Reading side chains in a minibinder for a tail assembly chaperone

A lysine on a loop of the target, a tail assembly chaperone, marks this site: both the second and third helices of a 63-residue minibinder lean against it. Every structure and outcome here is computed, and none rests on a binding measurement.

Target sequence: MSNELDNVTSFEDRNVERFGGERRETKAPFRFQIGESPVFAVEEPDSDTVMDIEEAKTSRSILKLFLGDQYTEVADYLGPEHPDTLVDVIRAMSQHFGIFDGEAAMNRSQRRSRDRRRNGRR

Starting binder: SRERLDEFYRYFKRRGGPPNFFMFVVFYEAWAANRGEPEPSDEELEELWDEFLDFYEEMEAAQ

Structure prediction before any mutation:
């Protein structure tokens, strides 16, 4: 009776794949310190935020998107630091959340757009 | 210039930069700041990115 669980896979809606609802990402918050700062913990960004990050054109915008309400406090600690510290933090966060996964496809799309604009097919 | 692209590429690789646009922006702004250069414009970044990505792919293929 309870072993009708053997048919759980047959419960699938036919030809309809369901996504979303409670996306159970197991990625832990990204935790970091800047010098003697408190430990900051950054939650995994949602898909809208990731798309915004990938299109951002300044480090400040990228940092604001990752940090949300924590941006001002983190920026206060980052301001006196070497510019490489900012790079290291953003790179580490991006790697931790796996944001690079679509980078090859995006790079090719951007190049195709520019090539078509120049009409350099000649 | 190619010398400039090579210098930035070495900085980018040494610090583990992945070849996507937003990381390019982050790395290039920091690299320019390290050299005392003004912040690049959005248009400048887009043009430099095309050149850099071509250079990056060339250098990676040679390895």
């Amino acid at each position: 009776m309870s072993n009708e669980l053997d048919n759980v896979t047959s419960f699938e809606d036919r030809n309809v794949e369901r996504f979303g609802g409670e996306r159970r990402e197991t990625k832990a918050p990204f935790r970091f310190q800047i010098g003697e700062s408190p430990v900051f913990a950054v939650e995994e960004p949602d898909s809208d935020t990731v798309m915004d990050i990938e299109e951002a054109k300044t480090s400040r915008s990228i940092l604001k998107l990752f940090l949300g309400d924590q941006y001002t406090e983190v920026a206060d600690y980052l301001g006196p630091e070497h510019p490489d510290t900012l790079v290291d933090v953003i790179r580490a966060m991006s790697q931790h959340f796996g944001i690079f996964d679509g980078e090859a496809a995006m790079n090719r799309s951007q190049r195709r757009s520019r090539d078509r604009r120049r009409n350099g097919r000649r | 210039s190619r010398e400039r692209l090579d210098e930035f590429y070495r900085y980018f690789k040494r610090r583990g930069g992945p070849p996507n646009f937003f990381m390019f922006v982050v790395f290039y702004e920091a690299w320019a700041a390290n050299r005392g250069e003004p912040e690049p414009s959005d248009e400048e970044l887009e043009e430099l990115w095309d050149e850099f990505l071509d250079f990056y792919e060339e250098m990676e293929a040679a390895q």

That lysine is target K57. Binder helix 2 also covers a nonpolar surface that includes target I53, I62, P83, V87 and I90, while helix 1 meets target D84 and R91. Each candidate makes one substitution in the baseline, the best binder so far.

What happens with Y11N, in binder helix 1?

Prediction: The modelled interface deteriorates sharply. Y11 lies against target D84 and hydrogen-bonds to it, whereas the candidate cannot be placed reliably on the target. Asparagine can also donate a hydrogen bond, but it is probably too short to replace tyrosine here.

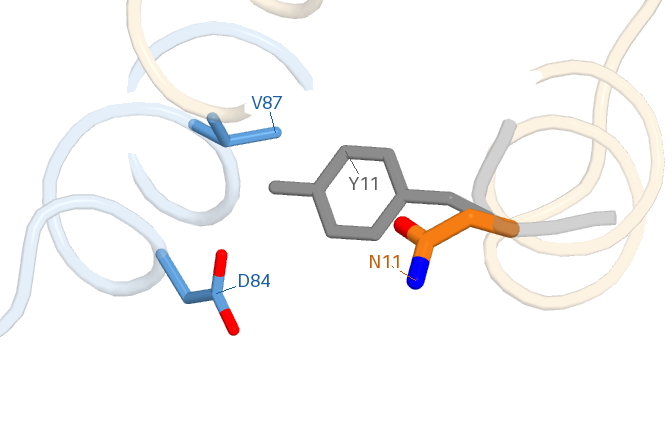
Y11N, with the candidate laid onto the baseline's pose, shows the old side chain in gray, the new one in orange, and target D84 and V87 in blue. Throughout, dashed lines are the polar contacts of just the one model drawn; the text counts only contacts that most of the models share.

How does the binder fare with F27I, in helix 2?

Prediction: The modelled interface improves, and F27I enters the baseline. Phenylalanine rests on target V87, which isoleucine only grazes. Elsewhere, binder L45 gains contact with target K57, while binder V26 and W49 leave target S59 and N107, respectively. A smaller nonpolar side chain may let the helix settle more comfortably.

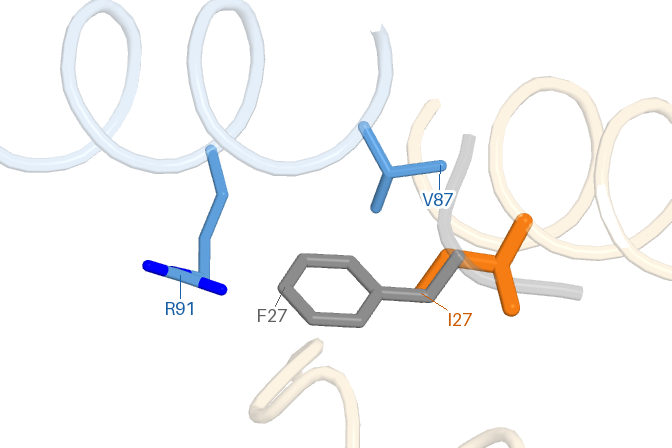
F27I is shown beside target V87 and R91.

What does E58Q do in binder helix 3?

Prediction: The modelled interface is essentially unchanged, so the baseline keeps E58. Glutamate merely brushes target R121, and glutamine finds no lasting partner. The charge at this peripheral position seems to matter little.

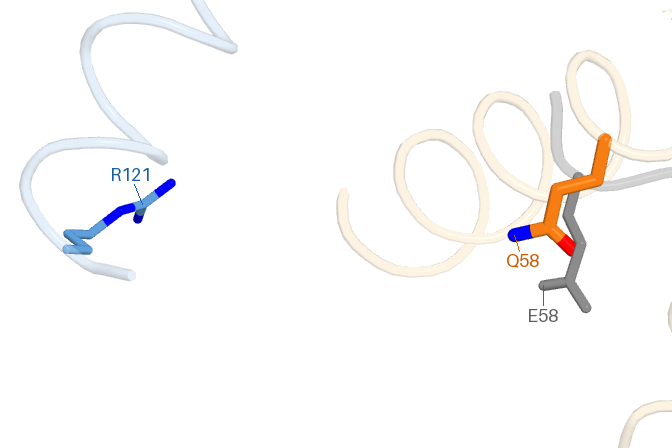
E58Q is shown with target R121.

What follows from A30L, in binder helix 2?

Prediction: There is a large deterioration in the modelled interface. Alanine's methyl group sits against target P83, and with leucine no dependable binding arrangement emerges. The likely cause is too little room for a bulky side chain.

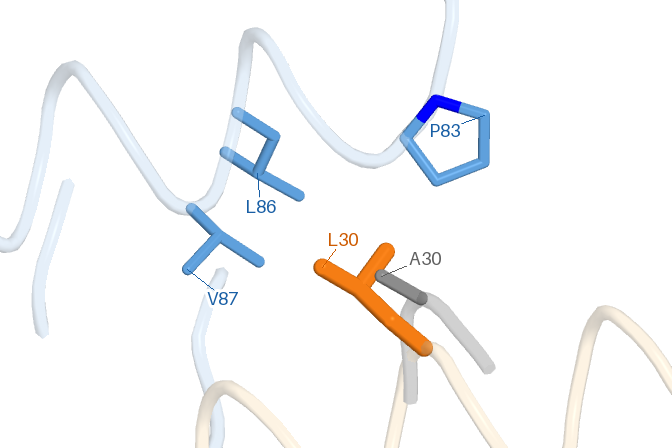
A30L appears with target P83, L86 and V87.

How does M23I, also in helix 2, affect the complex?

Prediction: The modelled interface deteriorates greatly. Binder M23 nestles against target R91 and F100, but the isoleucine candidate has no trustworthy placement. Both residues are nonpolar, which suggests that shape matters: methionine is long and flexible, while isoleucine branches next to the backbone.

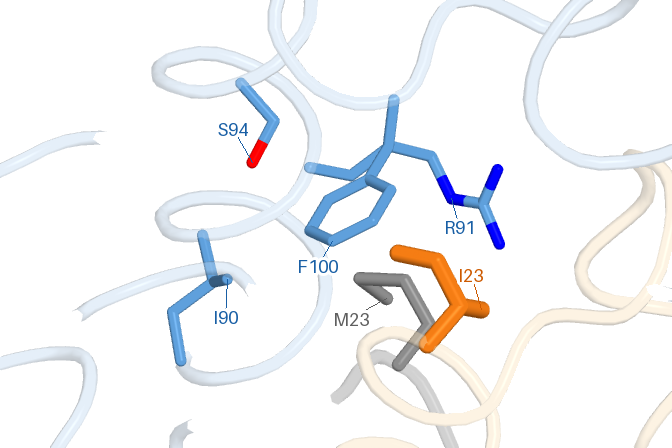
M23I is drawn among target I90, R91, S94 and F100.

What comes of A33R, toward the end of binder helix 2?

Prediction: The modelled interface holds about level, and A33 stays. Arginine touches target P83 as alanine does, although binder F22 loses contact with target F100. This position apparently has space for a long side chain, but gains nothing from this one.

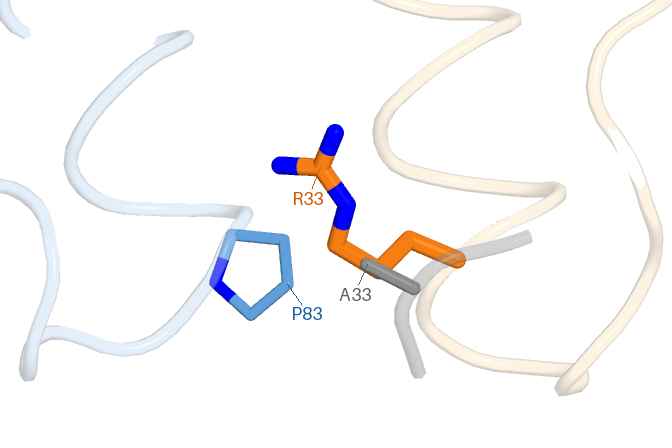
A33R is shown next to target P83.

What is the effect of W49E, in binder helix 3?

Prediction: The modelled interface deteriorates severely. Neither tryptophan in the current baseline nor glutamate keeps a steady hold on the target. Yet the binder shifts, and its F21, L45 and E46 stop packing against target K57, while its N20 gains contact with target F100. A nonpolar side chain at position 49 may support the binder's own helices around the lysine.

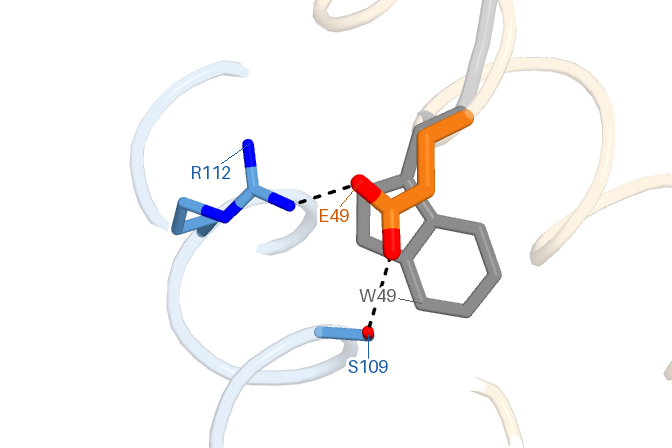
W49E is shown with target S109 and R112, the old binder laid onto the new pose.

How does N34S play out in binder helix 2?

Prediction: A steep deterioration of the modelled interface follows. N34 touches target P83 and hydrogen-bonds to target D84. Serine sustains neither contact, presumably because it is shorter, and binder A33 also comes away from P83.

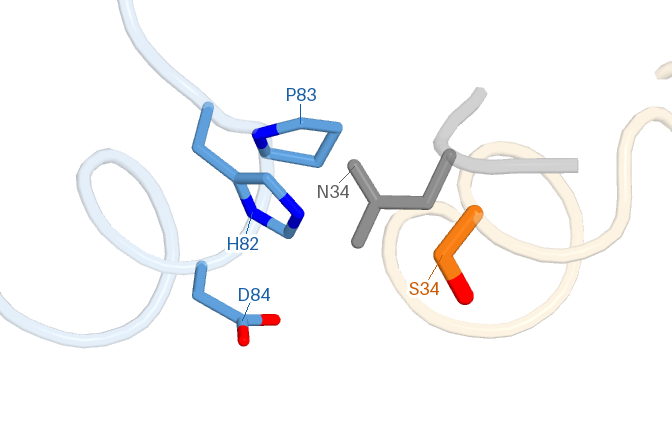
N34S appears beside target H82, P83 and D84.

What does R15Y bring to binder helix 1?

Prediction: The modelled interface deteriorates heavily. Tyrosine keeps the contact with target V87 and the backbone hydrogen bond to target R91, and it also leans on R91. However, arginine's packing and salt bridge with target D84 disappear. As with Y11N and N34S, removing a partner of this aspartate appears costly.

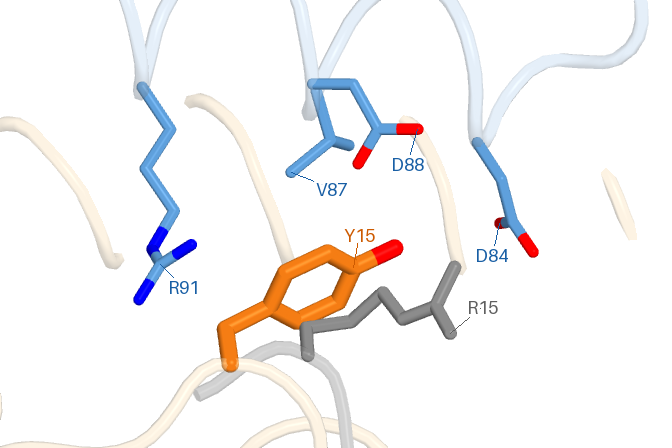
R15Y is shown with target D84, V87, D88 and R91, the old binder laid onto the new pose.

What happens with W49F, in binder helix 3?

Prediction: The modelled interface improves, and W49F joins F27I in the baseline. Phenylalanine only skims target A104, where tryptophan has no consistent partner. The binder shifts, bringing its loop residues P18 and P19 against target D101 and E103, with a backbone hydrogen bond between P19 and target A104. Binder E29 loses contact with target T58. The benefit is probably indirect: a smaller ring may adjust the fit while keeping the nonpolar character that glutamate lacks.

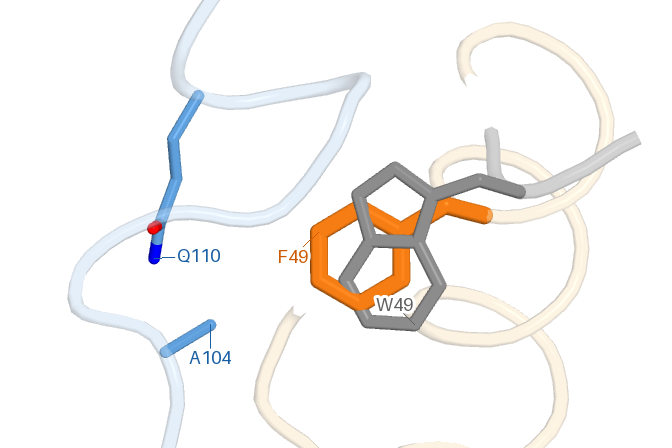
W49F is drawn with target A104 and Q110.

How does the complex respond to A30I, in binder helix 2?

Prediction: The modelled interface deteriorates drastically. Alanine's contact with target P83 gives way to an uncertain placement of the whole binder. Like leucine, isoleucine seems too bulky for this close approach.

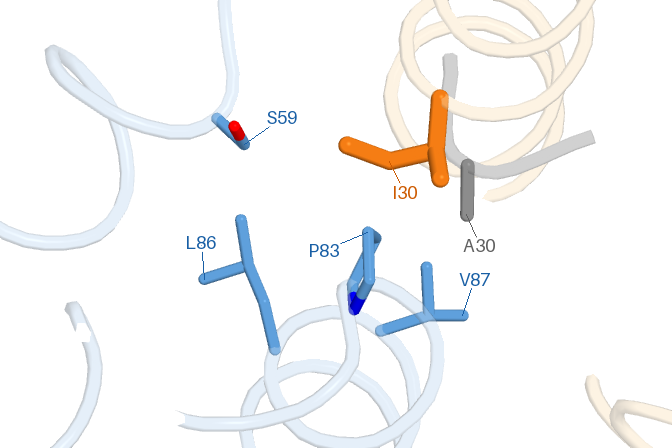
A30I appears among target S59, P83, L86 and V87.

What does I27M do in the same helix?

Prediction: The modelled interface deteriorates, so I27 remains. Methionine makes fuller contact with target V87, but binder P18 and P19 lose their contacts with target D101, E103 and A104. Phenylalanine and methionine both press on V87 and both trail isoleucine, suggesting that a light touch here suits the rest of the interface.

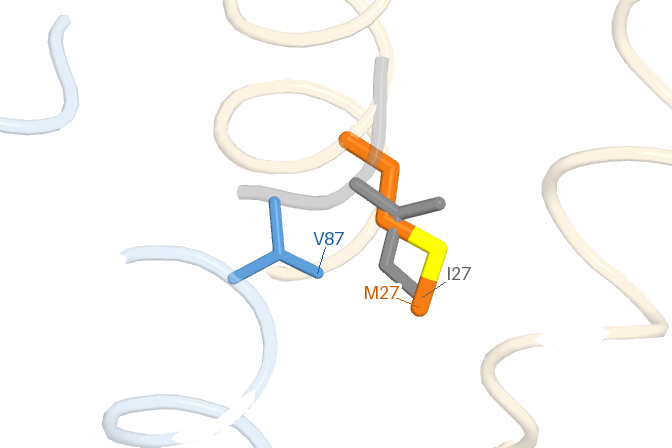
I27M is shown beside target V87.

What results from L45I, in binder helix 3?

Prediction: The modelled interface improves, and L45I is carried forward. Both isomers lie against target K57. Binder E29 regains target T58, while binder Y11 stops packing against target D84 and binder P19 loses its hydrogen bond to target A104. These mixed changes do not clearly explain the gain.

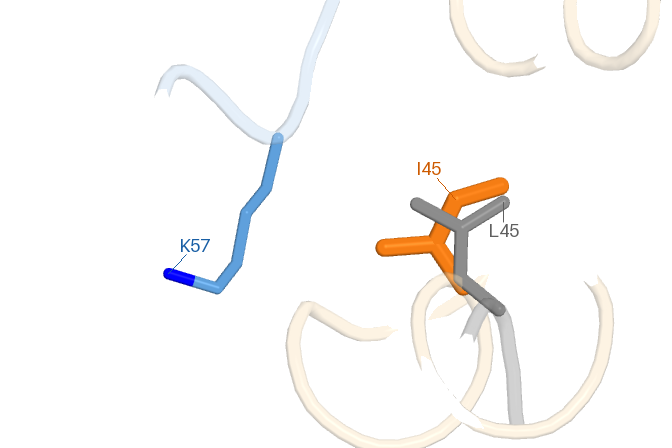
L45I is drawn next to target K57.

How does the binder fare with A30M, in helix 2?

Prediction: The modelled interface deteriorates. Methionine reaches beyond target P83 to L86 and V87, and the binder moves. Its M23, V25 and V26 pick up target I90, I62 and S59, respectively, but its N20 loses a hydrogen bond to the backbone of target F100 and its A33 leaves P83. A flexible chain may be easier to accommodate than a branched one, yet it still seems to displace the helix.

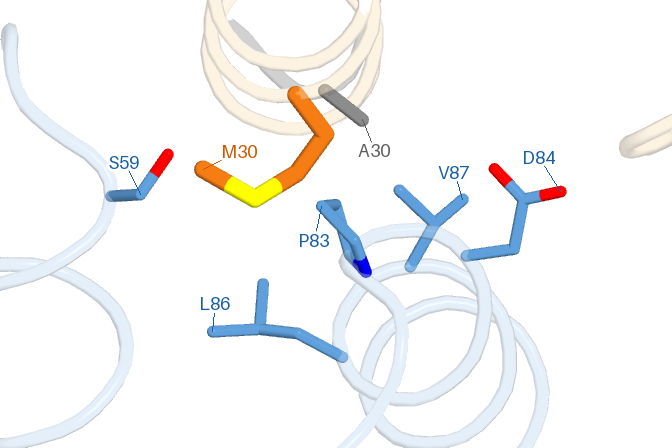
A30M appears with target S59, P83, D84, L86 and V87.

What is the effect of V26M, in the middle of binder helix 2?

Prediction: Here the modelled interface deteriorates. Valine and methionine both touch target V87 and I90, so the contacts offer no explanation. Compact valine may simply fit the space better.

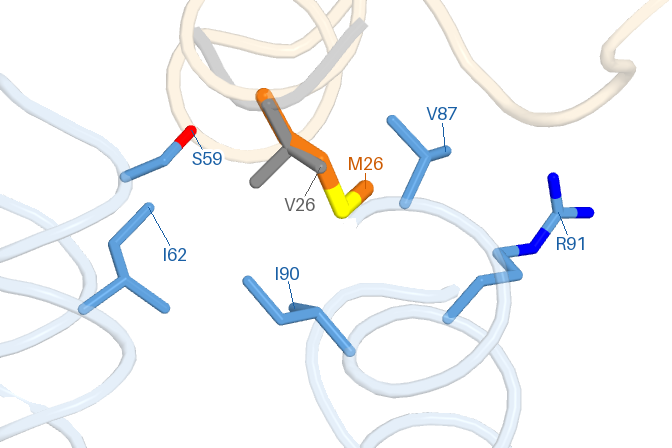
V26M is shown among target S59, I62, V87, I90 and R91.

What comes of N20D, in the binder loop before helix 2?

Prediction: The modelled interface deteriorates, and N20 is kept. Aspartate still touches target A105 but loses asparagine's hydrogen bonds to the backbone of target F100 and G102, plausibly because its charged side chain cannot donate them. Binder P18 also leaves target D101, and new contacts from binder V25 and V26 to target I62 do not compensate.

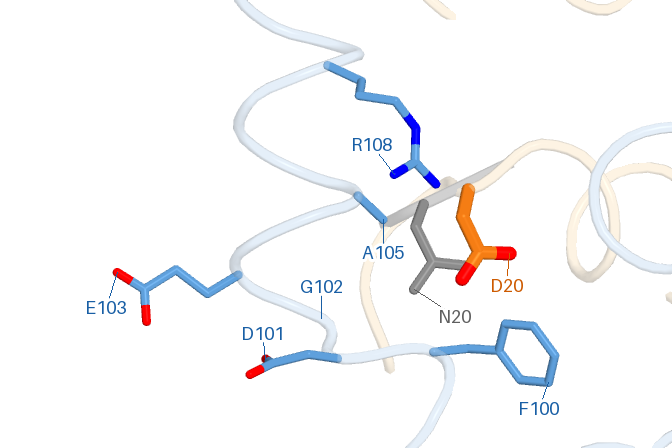
N20D is drawn with target F100, D101, G102, E103, A105 and R108.

The best candidate of the series carries F27I, L45I and W49F. Its interface is predicted with confidence and ranks far above that of the starting binder.

Final binder: SRERLDEFYRYFKRRGGPPNFFMFVVIYEAWAANRGEPEPSDEEIEELFDEFLDFYEEMEAAQ

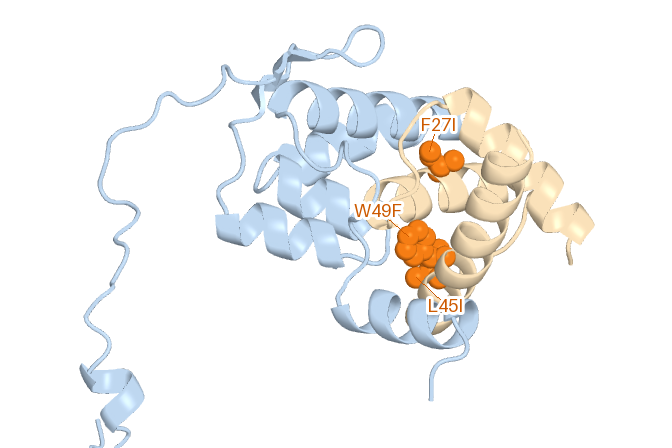
The whole final complex shows the target in pale blue and the binder in pale orange, with the side chains that differ from the start as orange spheres.

The predictions favor a binder whose helix 2 fits the target's nonpolar surface closely. Aromatic F22 sits among target I53, I62, F66, I90 and F100, although no substitution tests it. Around it, the preferred binder residues are flexible methionine at 23, compact valine at 26, isoleucine at 27 and small alanine at 30. Position 33 tolerates arginine.

At the polar edges, they favor side chains with the reach and chemistry to meet their partners: binder Y11, R15 and N34 for target D84, and binder N20 for the backbone of target F100 and G102. Target K57 is held by binder F21, V25, D42 and I45, with a salt bridge from binder E46. Phenylalanine is preferred at binder position 49, apparently for indirect reasons.

The predictions argue against extra bulk at binder position 30, methionine at 26 or 27, isoleucine at 23, a negative charge at 20 or 49, and removing any partner of target D84. Added contacts at one position are worth judging by what they cost across the rest of the modelled interface.